The target was a transcriptional regulator of the PadR-like family from Paracoccaceae.

Target sequence: MNPEMLKGHLDTIVLSVIDTGAGYGYAIIKEISRRSQNMLDLPGGTIYPTLHRLENNGLIASSWEQAPSGRKRRIYALTDAGKTQLRERCDHWKTFVAAIDLLLFEPVKSKI

Starting minibinder: MSKEEKIKYYKFLLRNIKNLMKFLKELDKKGYTNPVVARRMISILQFAFDAASKELREVEAEN

In silico complex, binder last:
């Protein structure tokens, strides 16, 4: 298995989830489970390598917030580059899905 | 689309289907997904892979 393949798909999911406001590691995991109707249930520690990679690549940025308990926690948000990358990845996915639909449903063939 | 554009299109499609199947297989192996749903999705993608492979072979045989 090429480890980059798992990273690519998970990266896109995490970017999308952060874009909708889930900025903490736990919140990201919960939102993935909610969106997938519990089909995709990731252990809490699985997200942190993805967050590290996305931040190192300039696609997300973190800041520190102080919770009412006095503990600090990281909040993540998409950078402008992250928003652009997410749009491009979503457009790529739409093209891919459209192509799959053509193969599965075999409508009257048209010029591609 | 030219013959070259069709070949590029189907190779792109095959690569992306294979990548998605590998992603789902890894999630299934790790227990991160519902195995019935994951394996059904993999089966559907395998069918699409076979169909796209057939289309590519037909385009490559043209002219």
């Amino acid at each position: 298995m090429n480890p980059e393949m798992l990273k690519g798909h998970l990266d896109t999911i995490v970017l999308s989830v952060i874009d909708t406001g889930a900025g903490y590691g736990y919140a990201i995991i919960k939102e993935i489970s909610r969106r997938s109707q519990n089909m995709l249930d990731l252990p809490g520690g699985t997200i942190y390598p993805t967050l590290h990679r996305l931040e190192n690549n300039g696609l997300i940025a973190s800041s520190w917030e102080q919770a009412p308990s006095g503990r600090k926690r990281r909040i993540y948000a998409l950078t402008d580059a992250g928003k652009t990358q997410l749009r491009e990845r979503c457009d790529h996915w739409k093209t891919f899905v459209a192509a799959i639909d053509l193969l599965l449903f075999e409508p009257v063939k048209s010029k591609i | 689309m030219s013959k070259e554009e069709k070949i590029k299109y189907y190779k792109f499609l095959l690569r992306n289907i294979k990548n998605l199947m590998k992603f789902l297989k890894e999630l299934d192996k790790k227990g991160y997904t519902n195995p019935v749903v994951a394996r059904r999705m993999i089966s559907i993608l395998q069918f699409a892979f076979d169909a796209a492979s057939k289309e590519l072979r037909e385009v490559e045989a043209e002219n």

All structures and binding outcomes here are predictions about the interface, with no experiment behind them.

## Variant 1: F12Y

Here F12Y was examined, and predicted binding was essentially unaffected. F12, in the binder's first helix, lay against target H92, whereas tyrosine found no steady partner. The added hydroxyl brought no evident benefit, and the starting design remained the current lead.

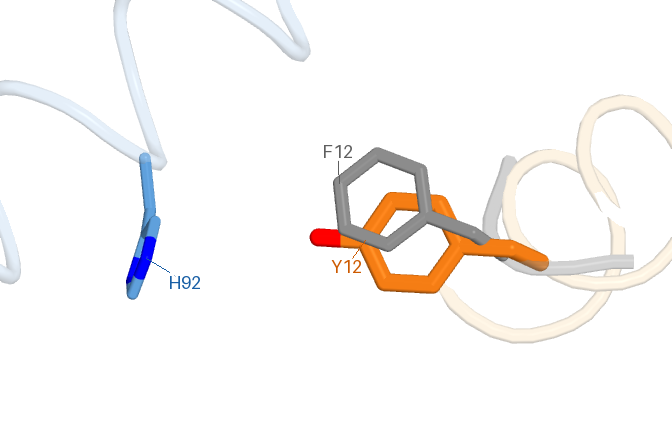
F12Y beside target H92, with the old side chain in gray, the new one in orange and target residues in blue. The close-ups each come from a single predicted structure, whose polar contacts are dashed; only those that persist from model to model count as bonds in the text.

## Variant 2: I17K+L27A

Predicted affinity for I17K+L27A went down sharply. In the first helix, I17 had rested on target F96 and I100, and L27 on target L40. The variant could not be placed reliably. A charge among nonpolar side chains and a shortened leucine were both plausible causes.

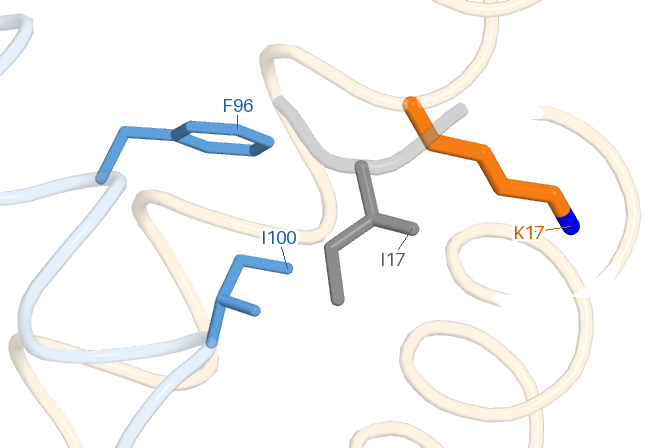
I17K with target F96 and I100.

## Variant 3: K22D+Y32Q

The computed affinity class for K22D+Y32Q was unaltered. Binder position 22, in the first helix, gave up target M1 and M5. In the binder's loop, glutamine lost tyrosine's contact with target L42, but kept P43 and the backbone hydrogen bond to D41, and hydrogen-bonded to T46. Binder L27 shifted from target L40 to L42, while binder F23 and M41 gained target L10 and M39 respectively, perhaps offsetting the losses.

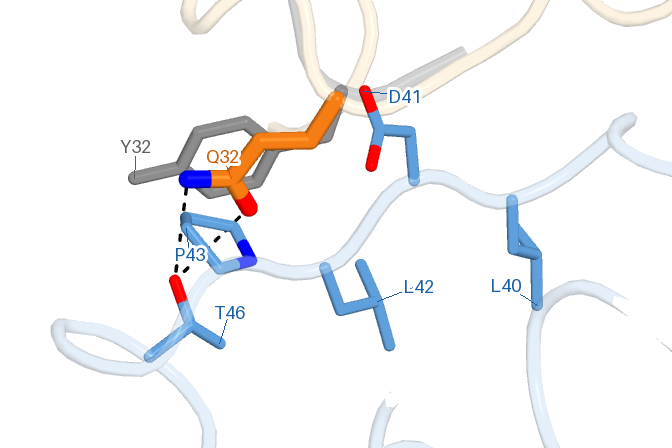
Y32Q with target L40, D41, L42, P43 and T46.

## Variant 4: E26L+A48M

For this binder, E26L+A48M hindered modelled binding. E26 in the first helix had only grazed target M1, and A48 in the second sat at the fringe of target I100, L103 and L104. No dependable complex emerged. Methionine may have crowded that patch, although its effect could not be separated from that of E26L.

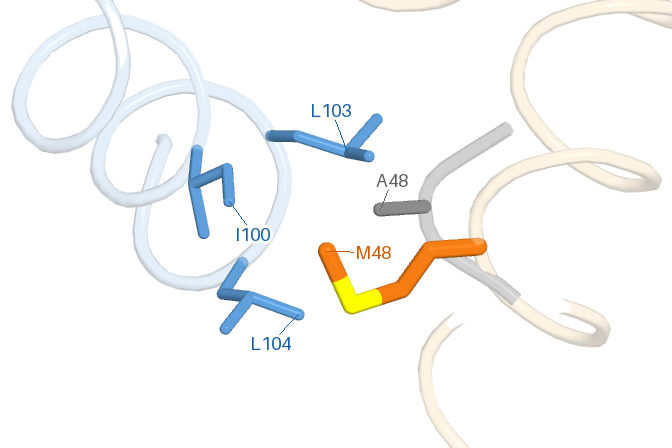
A48M with target I100, L103 and L104.

## Variant 5: L27N

When L27N was examined, predicted binding was greatly diminished. Leucine had made a nonpolar contact with target L40, and with asparagine the binder's placement became uncertain. The two side chains are broadly similar in shape, which suggested that hydrophobic character mattered here.

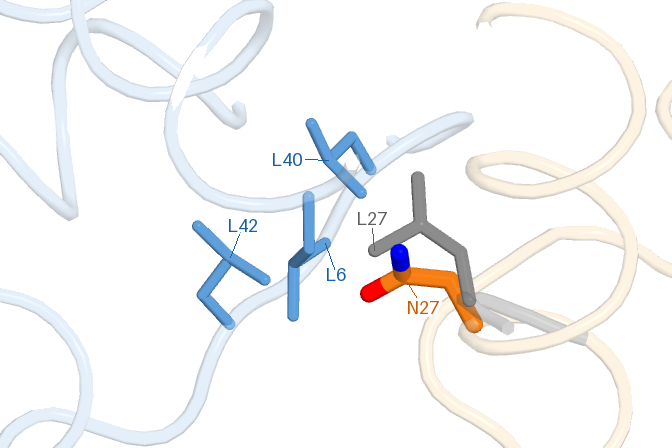
L27N with target L6, L40 and L42.

## Variant 6: F23L+I44V

Predicted affinity for F23L+I44V went down. F23 in the first helix had covered target L6 and H9, and I44 in the second had met target L104. Both replacements were nonpolar but smaller, and the variant had no well-defined binding mode. Lost volume at either site may have loosened the fit.

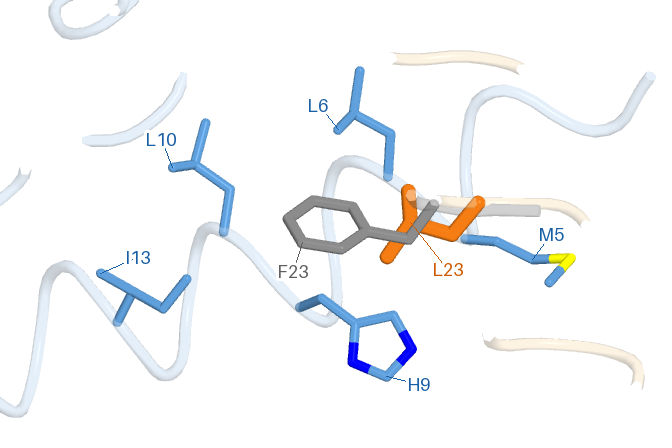
F23L with target M5, L6, H9, L10 and I13.

## Variant 7: T33M+A51L

The computed affinity class for T33M+A51L improved. Binder loop position 33 still only brushed target M39 and L40, and position 51 in the second helix still met target L103. Binder N34 gained packing against target M39, while binder I44 lost target L104. Leucine may have covered L103 more fully than alanine, but neither substitution was tested alone. This variant became the current lead.

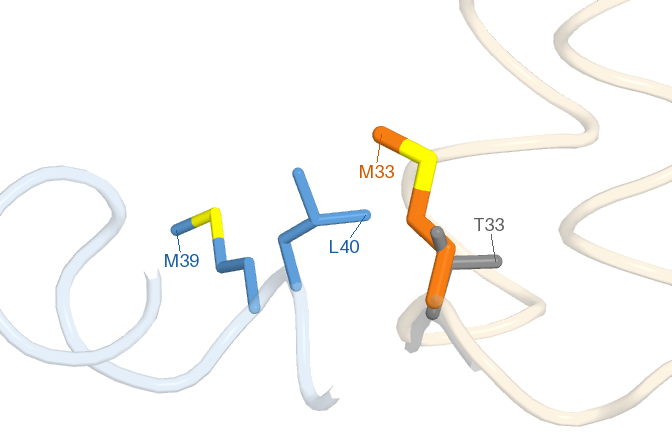
T33M with target M39 and L40.

## Variant 8: Y32W+M33I

For this binder, Y32W+M33I was predicted to be binding-neutral. Tryptophan preserved the backbone hydrogen bond to target D41 and the contacts with L42, P43 and T46, so a larger ring apparently fitted. Isoleucine engaged target L40 more closely than methionine had, without net benefit. Neither was carried forward.

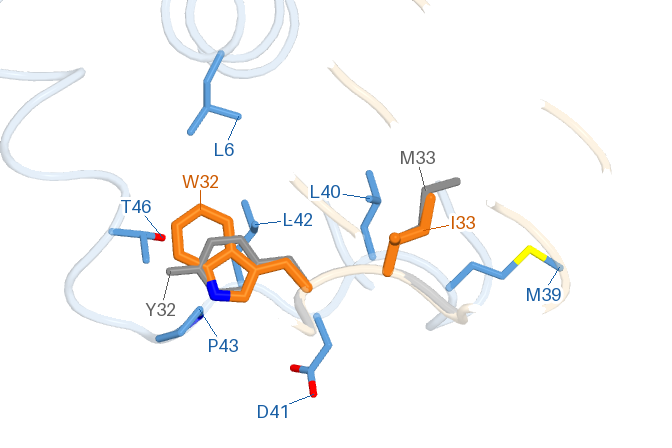
Y32W+M33I with target M39, L40, D41, L42, P43 and T46.

## Variant 9: R15F+K30T

Here R15F+K30T was examined, and expected binding was about the same. Position 15 lost its marginal contact with target M1, while position 30, previously without a steady partner, picked up that residue. Both first-helix sites appeared peripheral, and the current lead stood.

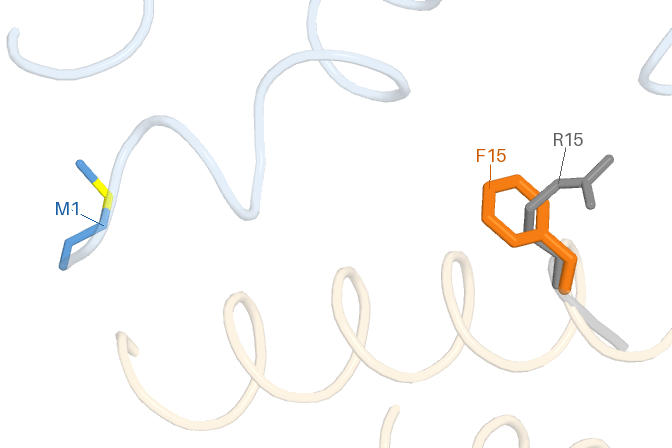
R15F with target M1.

## Variant 10: L13Y+R15F

Predicted affinity for L13Y+R15F fell steeply. L13 in the first helix had nestled among target F96, A99, I100 and L103, and the variant could not be positioned with confidence. Because R15F had been tolerated in the preceding pair, the likelier cause was tyrosine, whose bulk and hydroxyl would suit a close nonpolar site poorly.

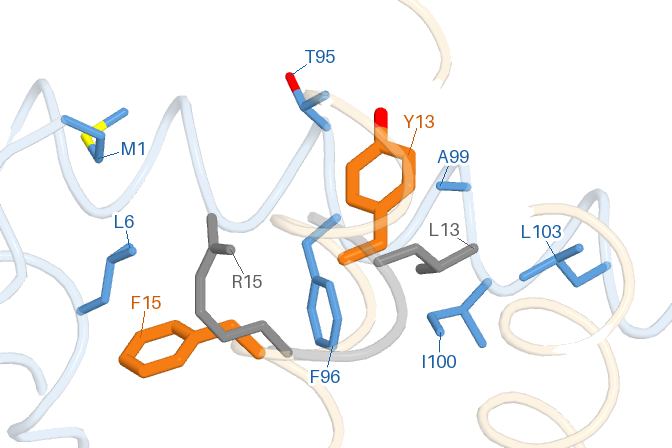
L13Y+R15F with target M1, F96, A99, I100 and L103.

## Variant 11: L27N

The computed affinity class for L27N, now in the T33M+A51L background, was severely compromised. Leucine had again rested on target L40, and asparagine again left no reliable complex. The carried substitutions apparently did not relieve the need for a nonpolar side chain here.

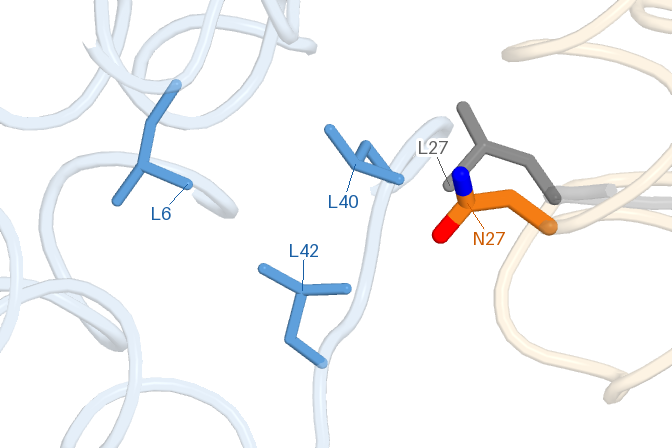
L27N with target L6, L40 and L42.

## Variant 12: Y32K

For this binder, Y32K strongly hindered modelled binding. Tyrosine had lain across target L42, P43 and T46 while its backbone bonded to D41, and with lysine the arrangement became uncertain. Glutamine had been tolerated alongside K22D, so loss of the ring seemed an incomplete explanation. Positive charge may have been unwelcome on this patch.

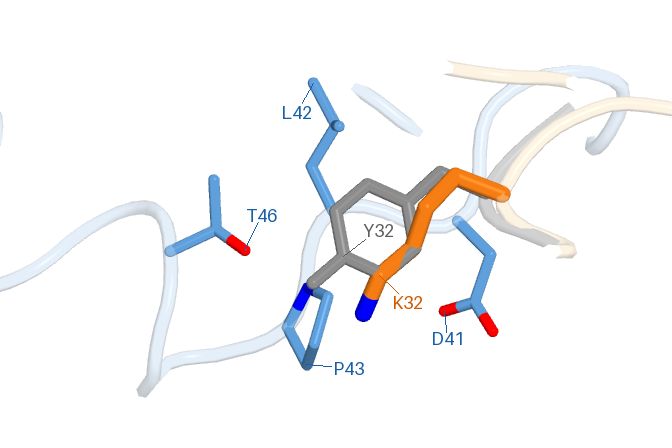
Y32K with target D41, L42, P43 and T46.

## Variant 13: F12W

When F12W was examined, predicted binding was greatly enhanced. Phenylalanine had reached only target H92. Tryptophan hydrogen-bonded to that histidine and spread over H92, T95, F96 and A99. The indole offers both a broad face and an NH donor, which probably explained why it gained where tyrosine had not. This variant became the current lead.

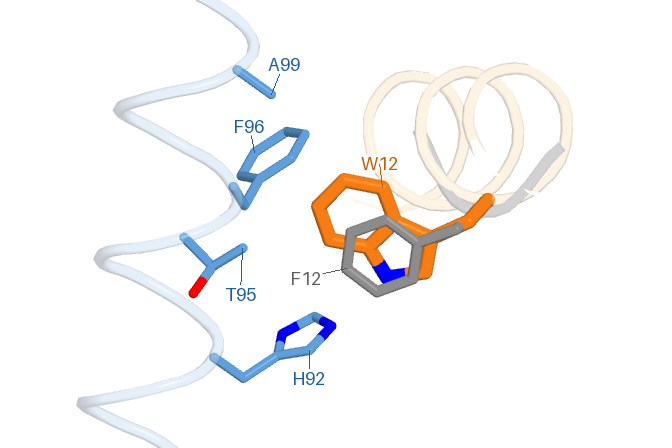
F12W with target H92, T95, F96 and A99.

## Variant 14: E26D+M33Q

Predicted affinity for E26D+M33Q dropped a long way. In the current lead, E26 leaned on target L6, which the shorter aspartate scarcely reached. Glutamine settled against target L40, and binder N34 lost its packing with target M39. Reduced reach or an amide beside nonpolar residues may have contributed, but these modest shifts did not fully explain so large a loss.

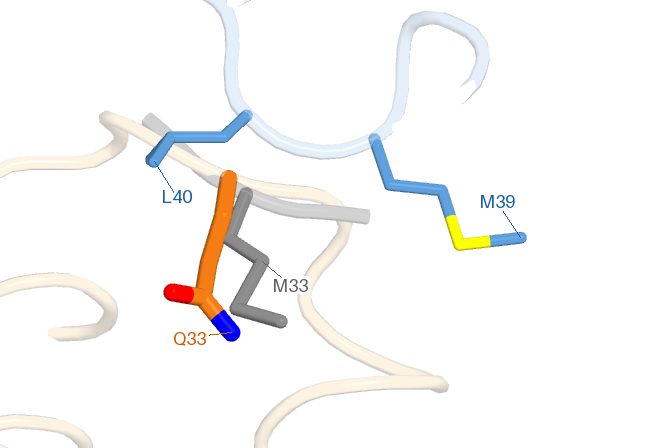
M33Q with target M39 and L40.

## Variant 15: N16E+K22E

The computed affinity class for N16E+K22E was unchanged. In the first helix, E16 kept asparagine's contact with target F96 and hydrogen-bonded to target H92, but binder W12 lost its own bond to that histidine. Position 22 lost its faint contact with target M5. Binder L20 and M33 gained target H9 and L40, while binder N19 and L27 released target M5 and L40. The exchanges seemed to cancel, and the pair was not kept.

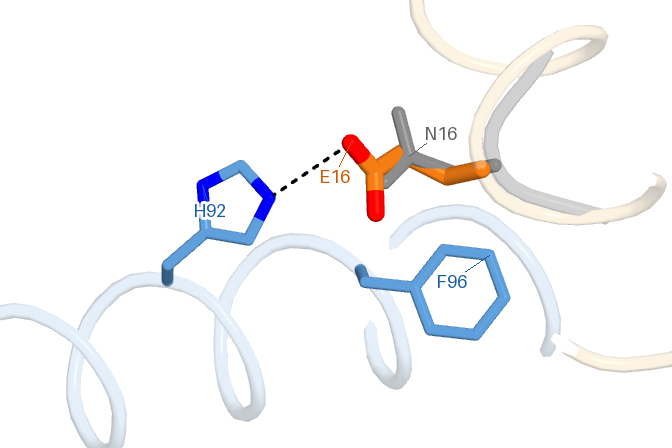
N16E with target H92 and F96.

## Variant 16: K22D+E55N

For this binder, K22D+E55N helped predicted binding. Aspartate lost lysine's glancing contact with target M5, and position 55 in the second helix stayed at the edge of target L103. Elsewhere, binder L20 gained target H9, and binder Y32 traded packing against target T46 for a hydrogen bond. The benefit may have been indirect and could not be assigned to either substitution. Both entered the current lead.

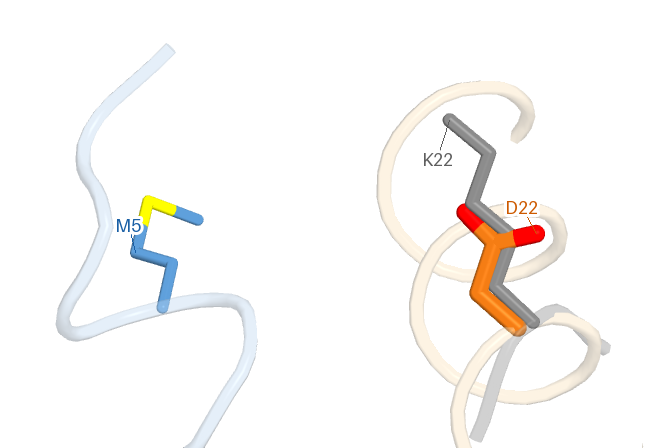
K22D with target M5.

## The resulting design

The best design overall carried F12W+K22D+T33M+A51L+E55N. Its interface was modelled with confidence, and its predicted binding was far better than that of the start.

Final sequence: MSKEEKIKYYKWLLRNIKNLMDFLKELDKKGYMNPVVARRMISILQFAFDLASKNLREVEAEN

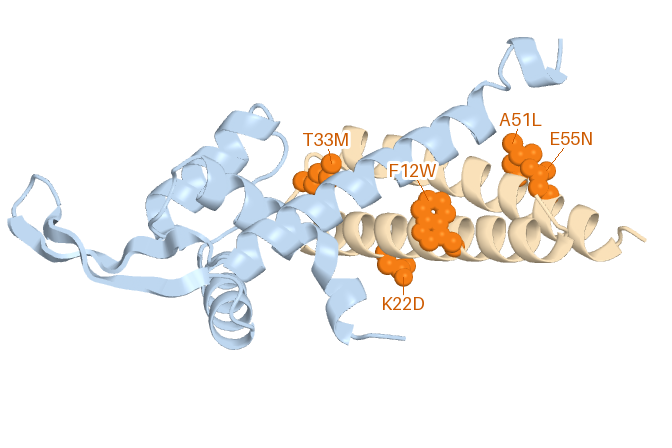
The whole final complex, with the target in pale blue, the binder in pale orange and side chains that differ from the start as orange spheres.

## What the predictions favored

The predictions favored nonpolar coverage of the target helix running from H92 to L104. Binder Y9, W12, L13, N16, I17 and L20 lined it from the first helix, and F47 and L51 from the second. The clearest preference was for tryptophan at position 12, combining a broad surface with a hydrogen bond. Aliphatic residues suited binder positions 13 and 17, while binder L20 and F23 covered target H9.

The target loop from M39 to P43 was held by backbone hydrogen bonds from binder Y32 and N34, with nonpolar support from binder L27 and V37. Position 32 accepted tyrosine and, in paired substitutions, tryptophan or glutamine. Methionine at 33 with leucine at 51, and aspartate at 22 with asparagine at 55, were favored as pairs.

The predictions argued most directly against asparagine at binder position 27 and lysine at 32. With less certainty, because the evidence came from pairs, they also disfavored tyrosine at 13, lysine at 17, alanine at 27, smaller side chains at 23 and 44, and the combinations E26L+A48M and E26D+M33Q.